The binder covers a largely helical surface on MMS19, a nucleotide excision repair protein from the fungal family Cunninghamellaceae. Aliphatic and aromatic side chains line this surface, with polar and charged residues among them and a loop near the N-terminus at one edge. The binder, a 69-residue miniprotein, lays its first two helices against it. All structures and changes in binding described here come from computation, not from measurement.

Target sequence: MATTEAPEVIADNVQSLIPALLKLLEPEEKNAMNVRIATLKCLAQFPSSVSRDVLLPYAVYVTKQLGRTLDDKKRLVRKEAVDCRGKWFTITA

Starting binder: DLFEILRRILRQVRRRRRSASHGRRRAFLRAFAFLRRLLSPLYEVIPDDEDVRRLMREVDESIEELRAQ

Here is the predicted structure of the unmutated complex.
């Protein structure tokens, strides 16, 4: 509802947000476990909150990158990554 | 990184606050509030970084100023 009245704001920011959030998950960033979990929670909100048309160009990229997080050292991060990735799969289903 | 994401959002809020017509203000408020809500999990795990925490506060304040106008 709110995202349709200023779609350019949402689209422009989603374009930059997705890669930046995925970067927080990269091992070389060495972010704390709670930061990695929070990042996954942010990403998990997109499929139900942002229009499919806006997300569709990123869906394969996101699900592929999240595959790397399935190998995270922390069980809680791996669990969150499975949940997040599953939600993103609904974009292309 | 998170710092740059917050800086980009802050610049956009400030620009729209300065230039948005009255009719568009509510639409921009809703879009920025939505983006802020998407980032809520990260806001809740505030990094031990003084610059990031200050920027988080500035973003929240700027959105509230847009709401108040």
């Amino acid at each position: 509802m709110a995202t349709t009245e200023a779609p350019e704001v949402i689209a422009d920011n989603v374009q930059s947000l997705i890669p930046a959030l995925l970067k927080l998950l990269e091992p070389e960033e060495k972010n704390a476990m709670n930061v990695r979990i929070a990042t996954l929670k942010c990403l998990a909100q997109f499929p139900s909150s942002v229009s499919r048309d806006v997300l569709l160009p990123y869906a394969v990229y996101v699900t592929k990158q999240l595959g790397r997080t399935l190998d995270d050292k922390k069980r809680l991060v791996r669990k969150e990554a499975v949940d997040c990735r599953g939600k993103w799969f609904t974009i292309t289903a | 990184d998170l710092f740059e994401i917050l800086r980009r959002i802050l610049r956009q809020v400030r620009r729209r606050r300065r230039s948005a017509s009255h009719g568009r203000r509510r639409a921009f408020l809703r879009a920025f509030a939505f983006l802020r809500r998407l980032l809520s999990p990260l806001y809740e795990v505030i990094p031990d970084d003084e610059d990031v925490r200050r920027l988080m506060r500035e973003v929240d304040e700027s959105i509230e100023e847009l709401r108040a106008q």

Each mutant is made from, and compared with, the baseline, the best design so far. Its replacements are carried forward only if it becomes the new baseline. Residues belong to the binder unless marked as the target's.

## Mutant 1: F32L

F32L is predicted to bind more tightly and becomes the baseline. In helix 2, F32 rests on target V9, whereas leucine makes no steady contact. The binder shifts: R8 loses its hydrogen bond to target S16, while L2, I9 and Q12 gain packing on target L21, N13 and V9, respectively. The smaller side chain may let helix 1 settle more favorably.

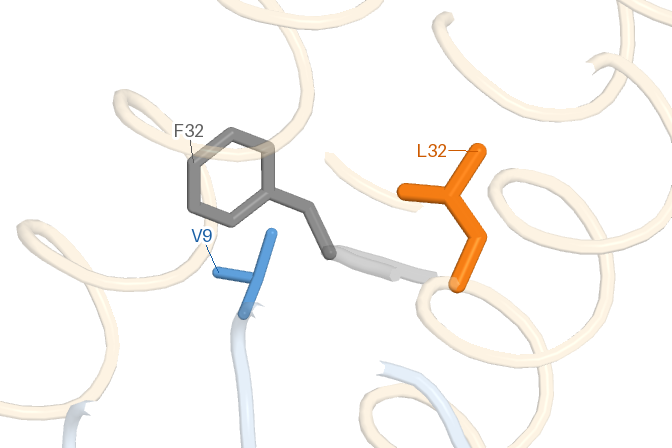
F32L beside target V9, with the old side chain gray, the new one orange and target residues blue. Here and below, any dashes link polar atoms that lie close in one sampled model; the description keeps to bonds found in a majority of the models.

## Mutant 2: L38F

With L38F, the modelled interface deteriorates. Leucine, in helix 2, packs against target L17, C42 and F46. Phenylalanine also reaches target L21, but the backbone hydrogen bond to target Q45 disappears, and F34 leaves target V50. The ring may be too bulky for the helix to sit as before.

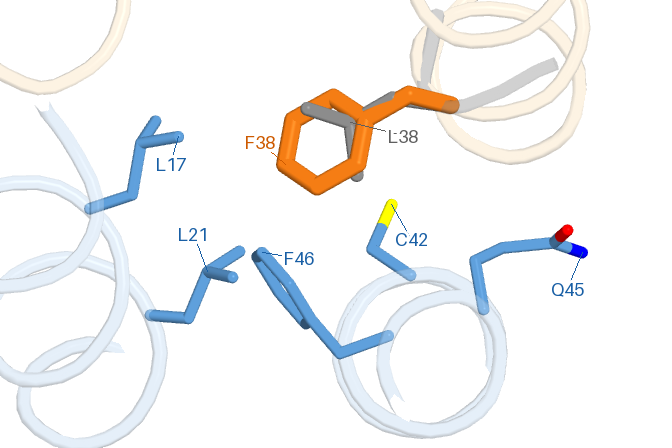
L38F among target L17, L21, C42, Q45 and F46.

## Mutant 3: R30L+F34L+R37Q

R30L+F34L+R37Q is predicted to bind far more weakly. Along helix 2, position 30 leaves target P7, and position 37 loses its hydrogen bond to target S49. F34 spans target I10, F46, S49 and V50, but leucine retains only I10 and S49. Underfilling this mostly hydrophobic patch is a plausible cause, although the three effects cannot be separated.

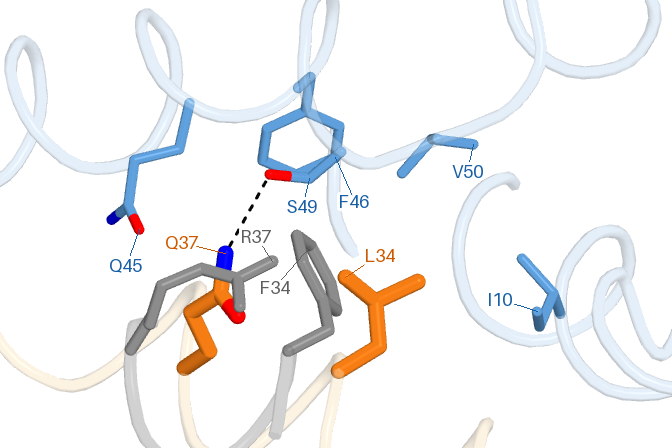
F34L and R37Q with target I10, Q45, F46, S49 and V50.

## Mutant 4: R24Y

The predicted effect of R24Y is negative. From the loop between the first two helices, R24 forms a salt bridge with target E8. Tyrosine lies against target E5 instead, and a neutral ring probably suits this acidic edge less well than a positive charge.

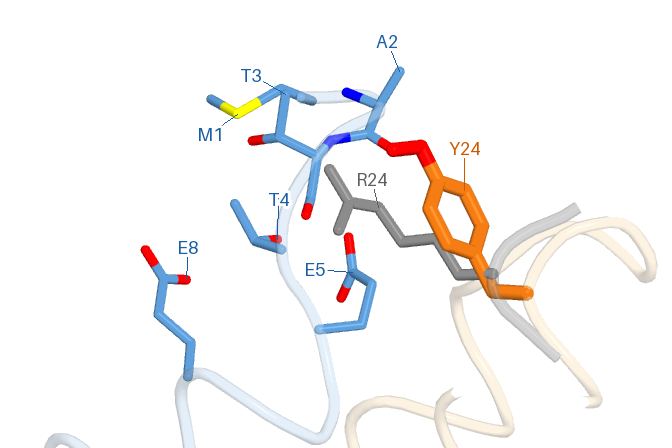
R24Y near the target's N-terminal residues, including E5 and E8.

## Mutant 5: V13I

V13I leaves predicted binding about the same. Either branched side chain packs on target V9 from helix 1. Elsewhere, I9 gains contact with target L17 while L38 loses it, and a few other contacts lapse. The extra carbon brings no evident benefit.

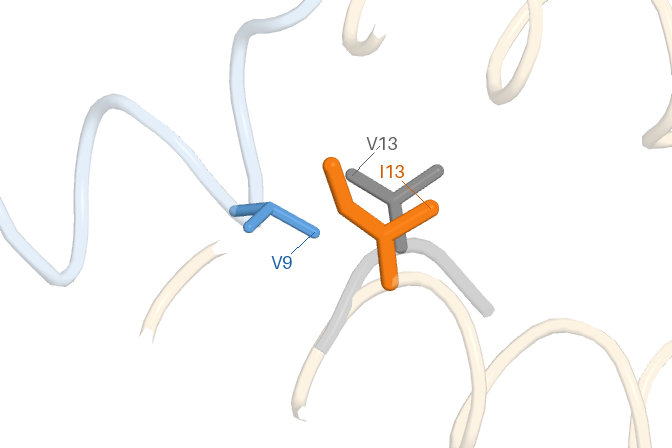
V13I beside target V9.

## Mutant 6: R37Y

R37Y is predicted to bind more weakly. R37 hydrogen-bonds to target S49 and, through its backbone, to target Q45. Tyrosine only grazes these residues, so it may introduce a rigid ring at a polar spot without supplying useful interactions in return.

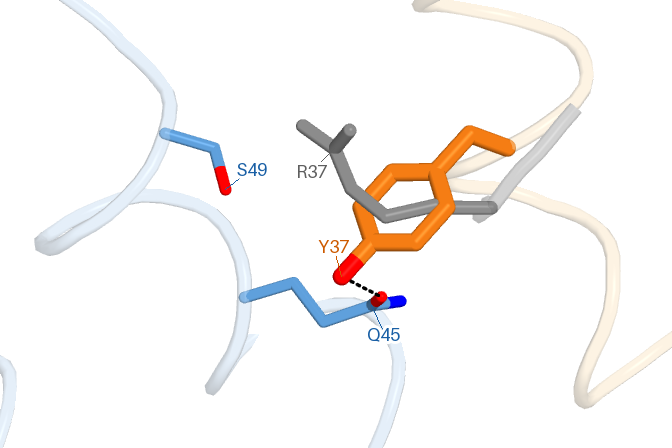
R37Y with target Q45 and S49.

## Mutant 7: R8F+A27E

The modelled interface deteriorates with R8F+A27E. In helix 1, position 8 trades a hydrogen bond to target N13 for packing on target N13 and S16. In helix 2, E27 brushes target E5, where like charges may repel. The binder also shifts, separating L2 from target L21. Either replacement could be responsible.

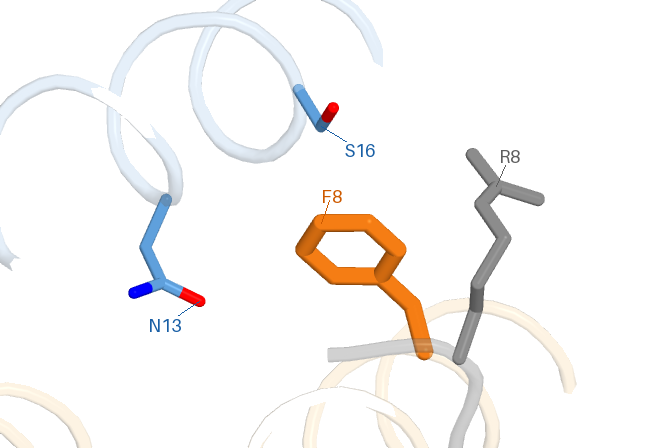
R8F with target N13 and S16, the old binder superimposed on the new pose.

## Mutant 8: F34Y+R37L

For F34Y+R37L, the predicted effect is strongly negative. Y34 packs on target A2 and S49, abandoning target I10, F46 and V50, perhaps because its hydroxyl is difficult to bury there. L37 also loses both hydrogen bonds made at that position, so the tyrosine cannot take all the blame with certainty.

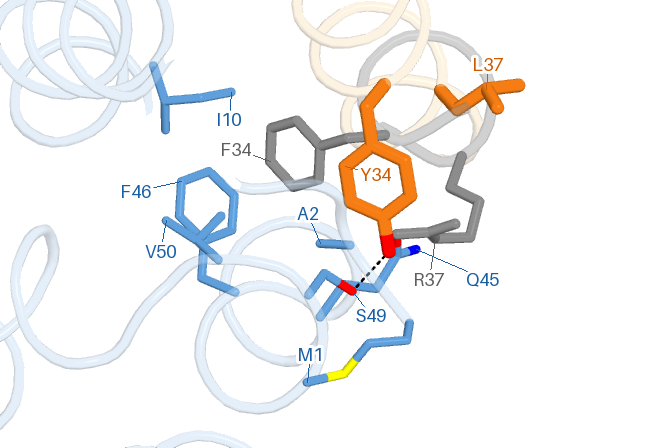
F34Y and R37L with target residues including A2, I10, Q45, F46, S49 and V50.

## Mutant 9: A27R

A27R is predicted to bind much more weakly. Alanine only skims target P7, and arginine finds no lasting partner, so direct contacts explain little. The binder shifts, however, and Q12 and V13 lose their hold on target V9, with Q12 also losing a hydrogen bond to target N13. A long side chain here may disturb how the binder sits.

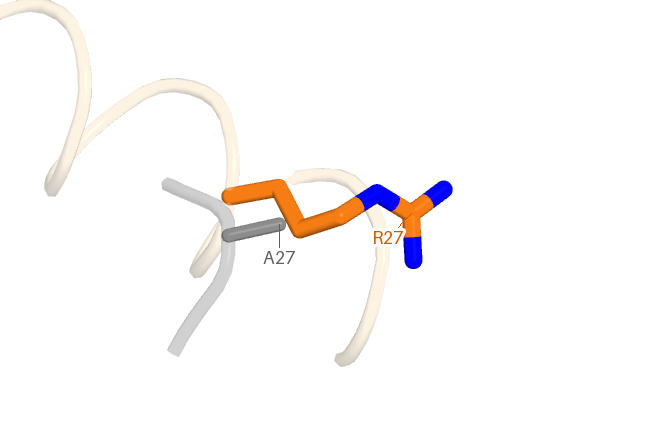
A27R, the old binder superimposed on the new pose, with no target residue near enough to draw.

## Mutant 10: R37G+P41N

With R37G+P41N, the modelled interface improves, and this mutant becomes the baseline. Glycine gives up the hydrogen bonds at position 37. N41 keeps proline's packing on target K41 and C42, loses target A38, and hydrogen-bonds to target Q45, which also gains a backbone bond from F34 and packing from L38. The pair may seat helix 2 better around this glutamine, but neither replacement is tested alone.

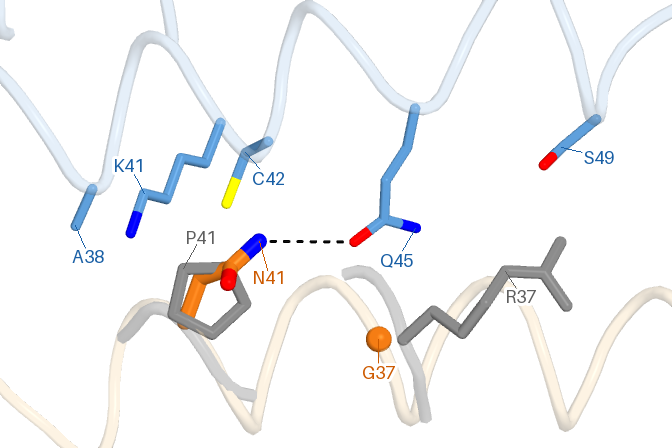
P41N and R37G with target A38, K41, C42, Q45 and S49.

## Mutant 11: R30Y+N41M

R30Y+N41M is predicted to bind more weakly. Y30 gains packing on target P7 and S49 and a hydrogen bond to the latter's backbone. Methionine touches target Q45 but cannot reproduce asparagine's hydrogen bond, and the backbone bonds from F34 and L38 to that glutamine vanish too. These losses may outweigh the tyrosine's gains.

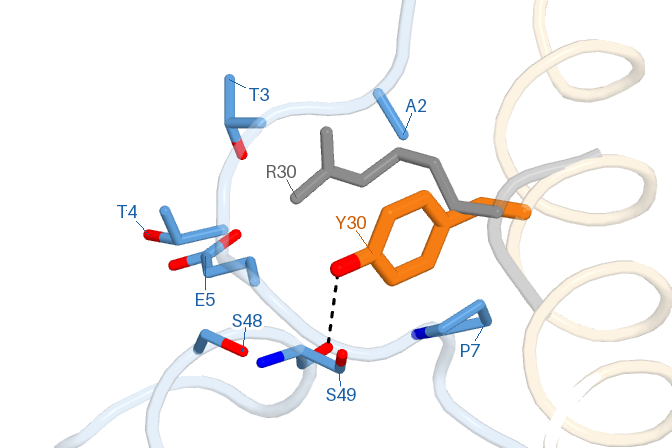
R30Y with target residues including E5, P7 and S49.

## Mutant 12: L2Y+N41A

Predicted binding is essentially unchanged by L2Y+N41A. At the start of helix 1, tyrosine keeps leucine's contact with target L21 and adds target L17. A41, F34 and L38 make no hydrogen bonds to target Q45, although the G37 backbone now does. Gains may offset losses, and asparagine at position 41 appears dispensable in this combination.

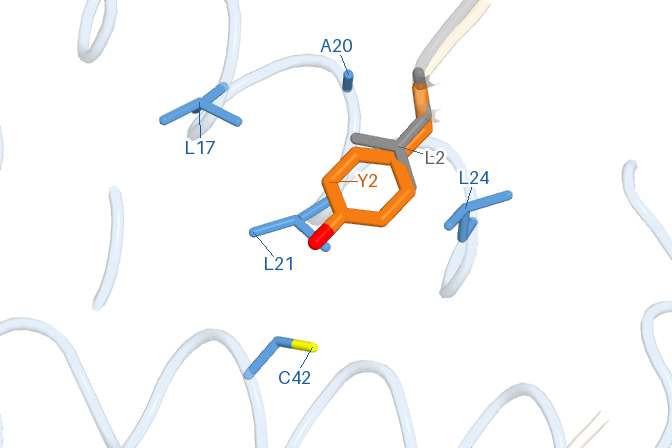
L2Y with target L17, A20, L21, L24 and C42.

## Mutant 13: L2D+A27Q+G37T

The modelled interface deteriorates sharply with L2D+A27Q+G37T. D2 loses the packing on target L21, as might be expected for a charge facing hydrocarbon. Q27 makes only glancing contacts. T37 packs on target Q45, while F34 and L38 lose their backbone bonds to it. Any of the three could contribute.

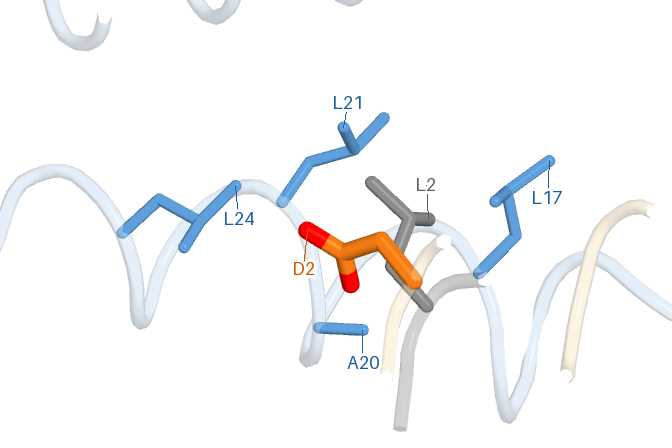
L2D with target L17, A20, L21 and L24.

## Mutant 14: F34L+L38H

F34L+L38H is predicted to bind far more weakly. Of phenylalanine's broad footprint, L34 keeps only target F46. H38 adds packing on target L17 and F46 and a hydrogen bond to target Q45, but brings a polar ring into hydrophobic surroundings. As in mutant 3, lost aromatic packing is a likely, though unisolated, cause.

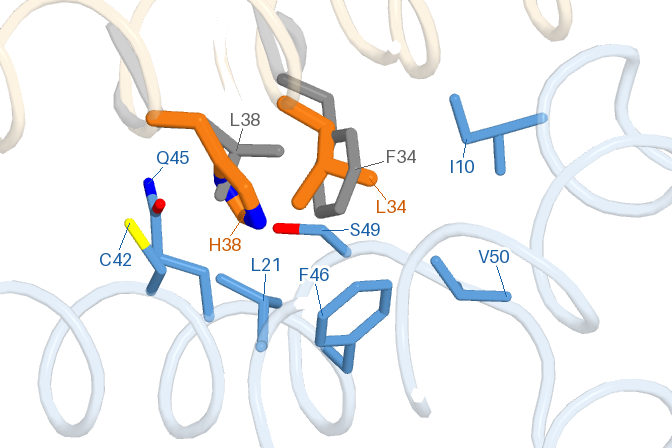
F34L and L38H with target residues including I10, C42, Q45, F46, S49 and V50.

## Mutant 15: S19A+A31S+L42F

The predicted effect of S19A+A31S+L42F is positive, making it the new baseline. Position 19, in helix 1, has no steady contact either way, and S31 loosens alanine's packing on target I10. In helix 2, L42 packs only on target C42, whereas phenylalanine also reaches target L24 and A38. L2 gains contact with target L24 too. Fuller occupation of this hydrophobic patch is a likely explanation, though the three replacements arrive together.

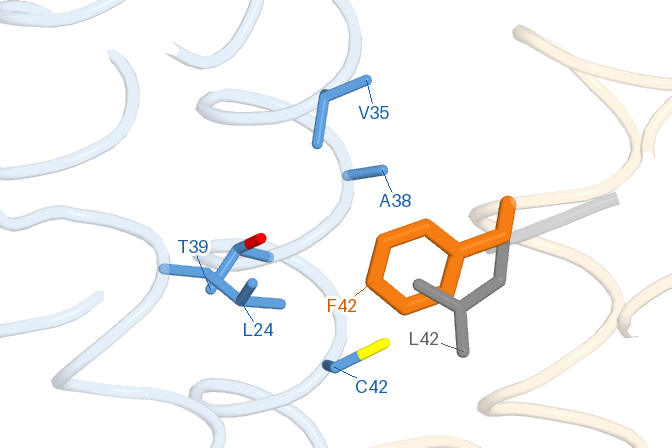
L42F among target L24, V35, A38, T39 and C42.

## Mutant 16: F28Y+F42L

F28Y+F42L is predicted to bind more weakly. Y28, in helix 2, makes only faint contact with target V9. Restoring L42 removes that position's packing on target L24 and A38, and L2 also leaves target L24. This supports a role for the ring at position 42, although Y28 could carry a cost of its own.

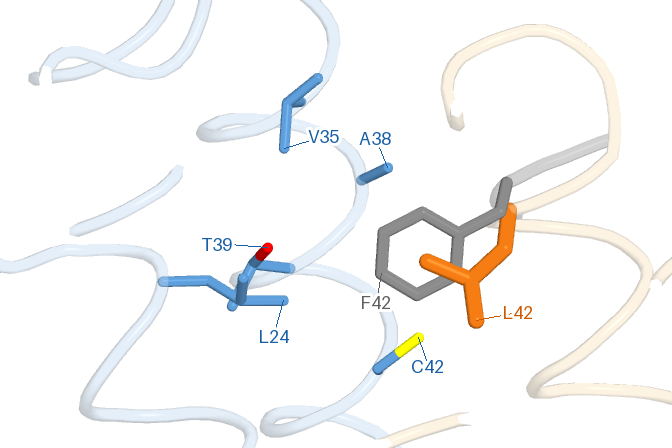
F42L among target L24, V35, A38, T39 and C42.

## Mutant 17: I5V+R30P+D60N

I5V+R30P+D60N has a roughly neutral predicted effect. In helix 1, valine preserves isoleucine's packing on target S16 and L17. P30 picks up a contact with target E5, without evident benefit, and position 60, in helix 3, remains clear of the target.

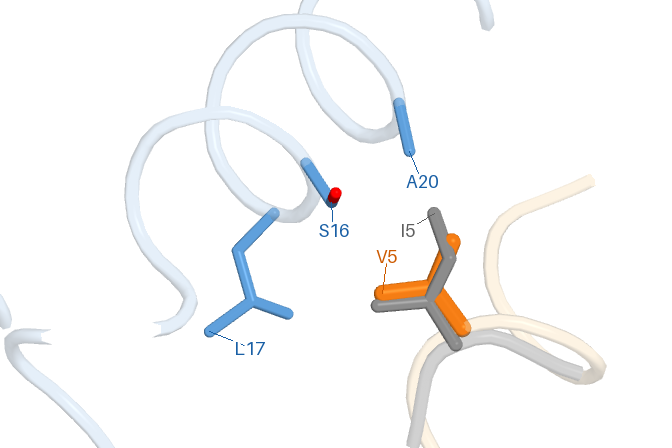
I5V with target S16, L17 and A20.

## Mutant 18: I5V+I9V

With I5V+I9V, the modelled interface holds steady. Both helix 1 side chains lose a carbon, yet position 5 still packs on target S16 and L17, and position 9 on target N13 and L17. The shorter branched residues apparently suffice.

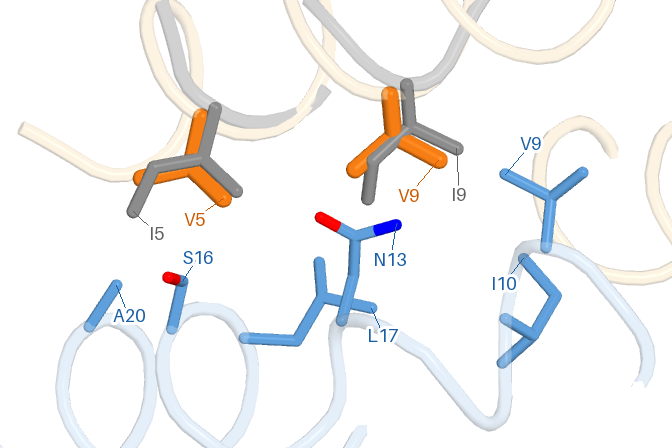
I9V and I5V with target V9, I10, N13, S16, L17 and A20.

## Mutant 19: I5V+R17F

I5V+R17F is predicted to bind about as tightly as the baseline. V5 again keeps its contacts, and L38 gains packing on target L17. Neither arginine nor phenylalanine at position 17, in helix 1, engages the target steadily, which probably explains why so large a chemical change matters little.

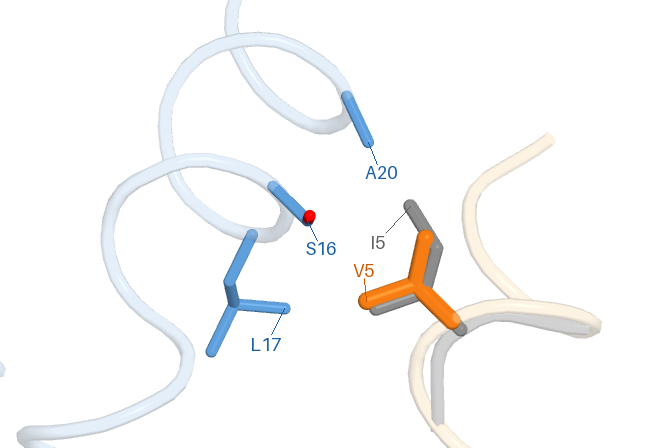
I5V beside target S16, L17 and A20.

## What the target wants from a binder

The best design is mutant 15, which carries S19A, A31S, F32L, R37G, P41N and L42F. It is predicted to bind far more tightly than the starting binder, and its interface is modelled with confidence.

Final binder: DLFEILRRILRQVRRRRRAASHGRRRAFLRSLAFLRGLLSNFYEVIPDDEDVRRLMREVDESIEELRAQ

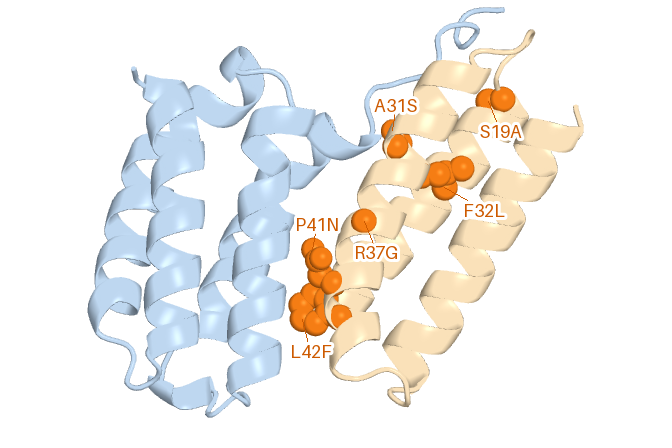
The final complex, with the target pale blue, the binder pale orange and side chains that differ from the start shown as orange spheres.

On helix 2, the predictions favor phenylalanine at position 34, over target I10, F46 and V50, and at position 42, against target L24, A38 and C42. Between them, L35 covers target I10, and leucine suits position 38, whose backbone bonds to target Q45. The pairing of G37 with N41 is favored around that glutamine. Leucine is preferred to phenylalanine at position 32.

On helix 1, they favor a hydrophobic residue at position 2, beside target L21 and L24, and branched aliphatic residues at positions 5, 9 and 13, where isoleucine and valine perform similarly. Polar contacts complete the interface, with Q12 hydrogen-bonding to target N13 and R16 forming a salt bridge with target D12.

The predictions argue against phenylalanine at position 38, tyrosine at 37, exchanging R24 for tyrosine, and especially arginine at 27. With less certainty, because these replacements come only in combinations, they also disfavor leucine or tyrosine at 34, histidine at 38, aspartate at 2, and glutamate or glutamine at 27.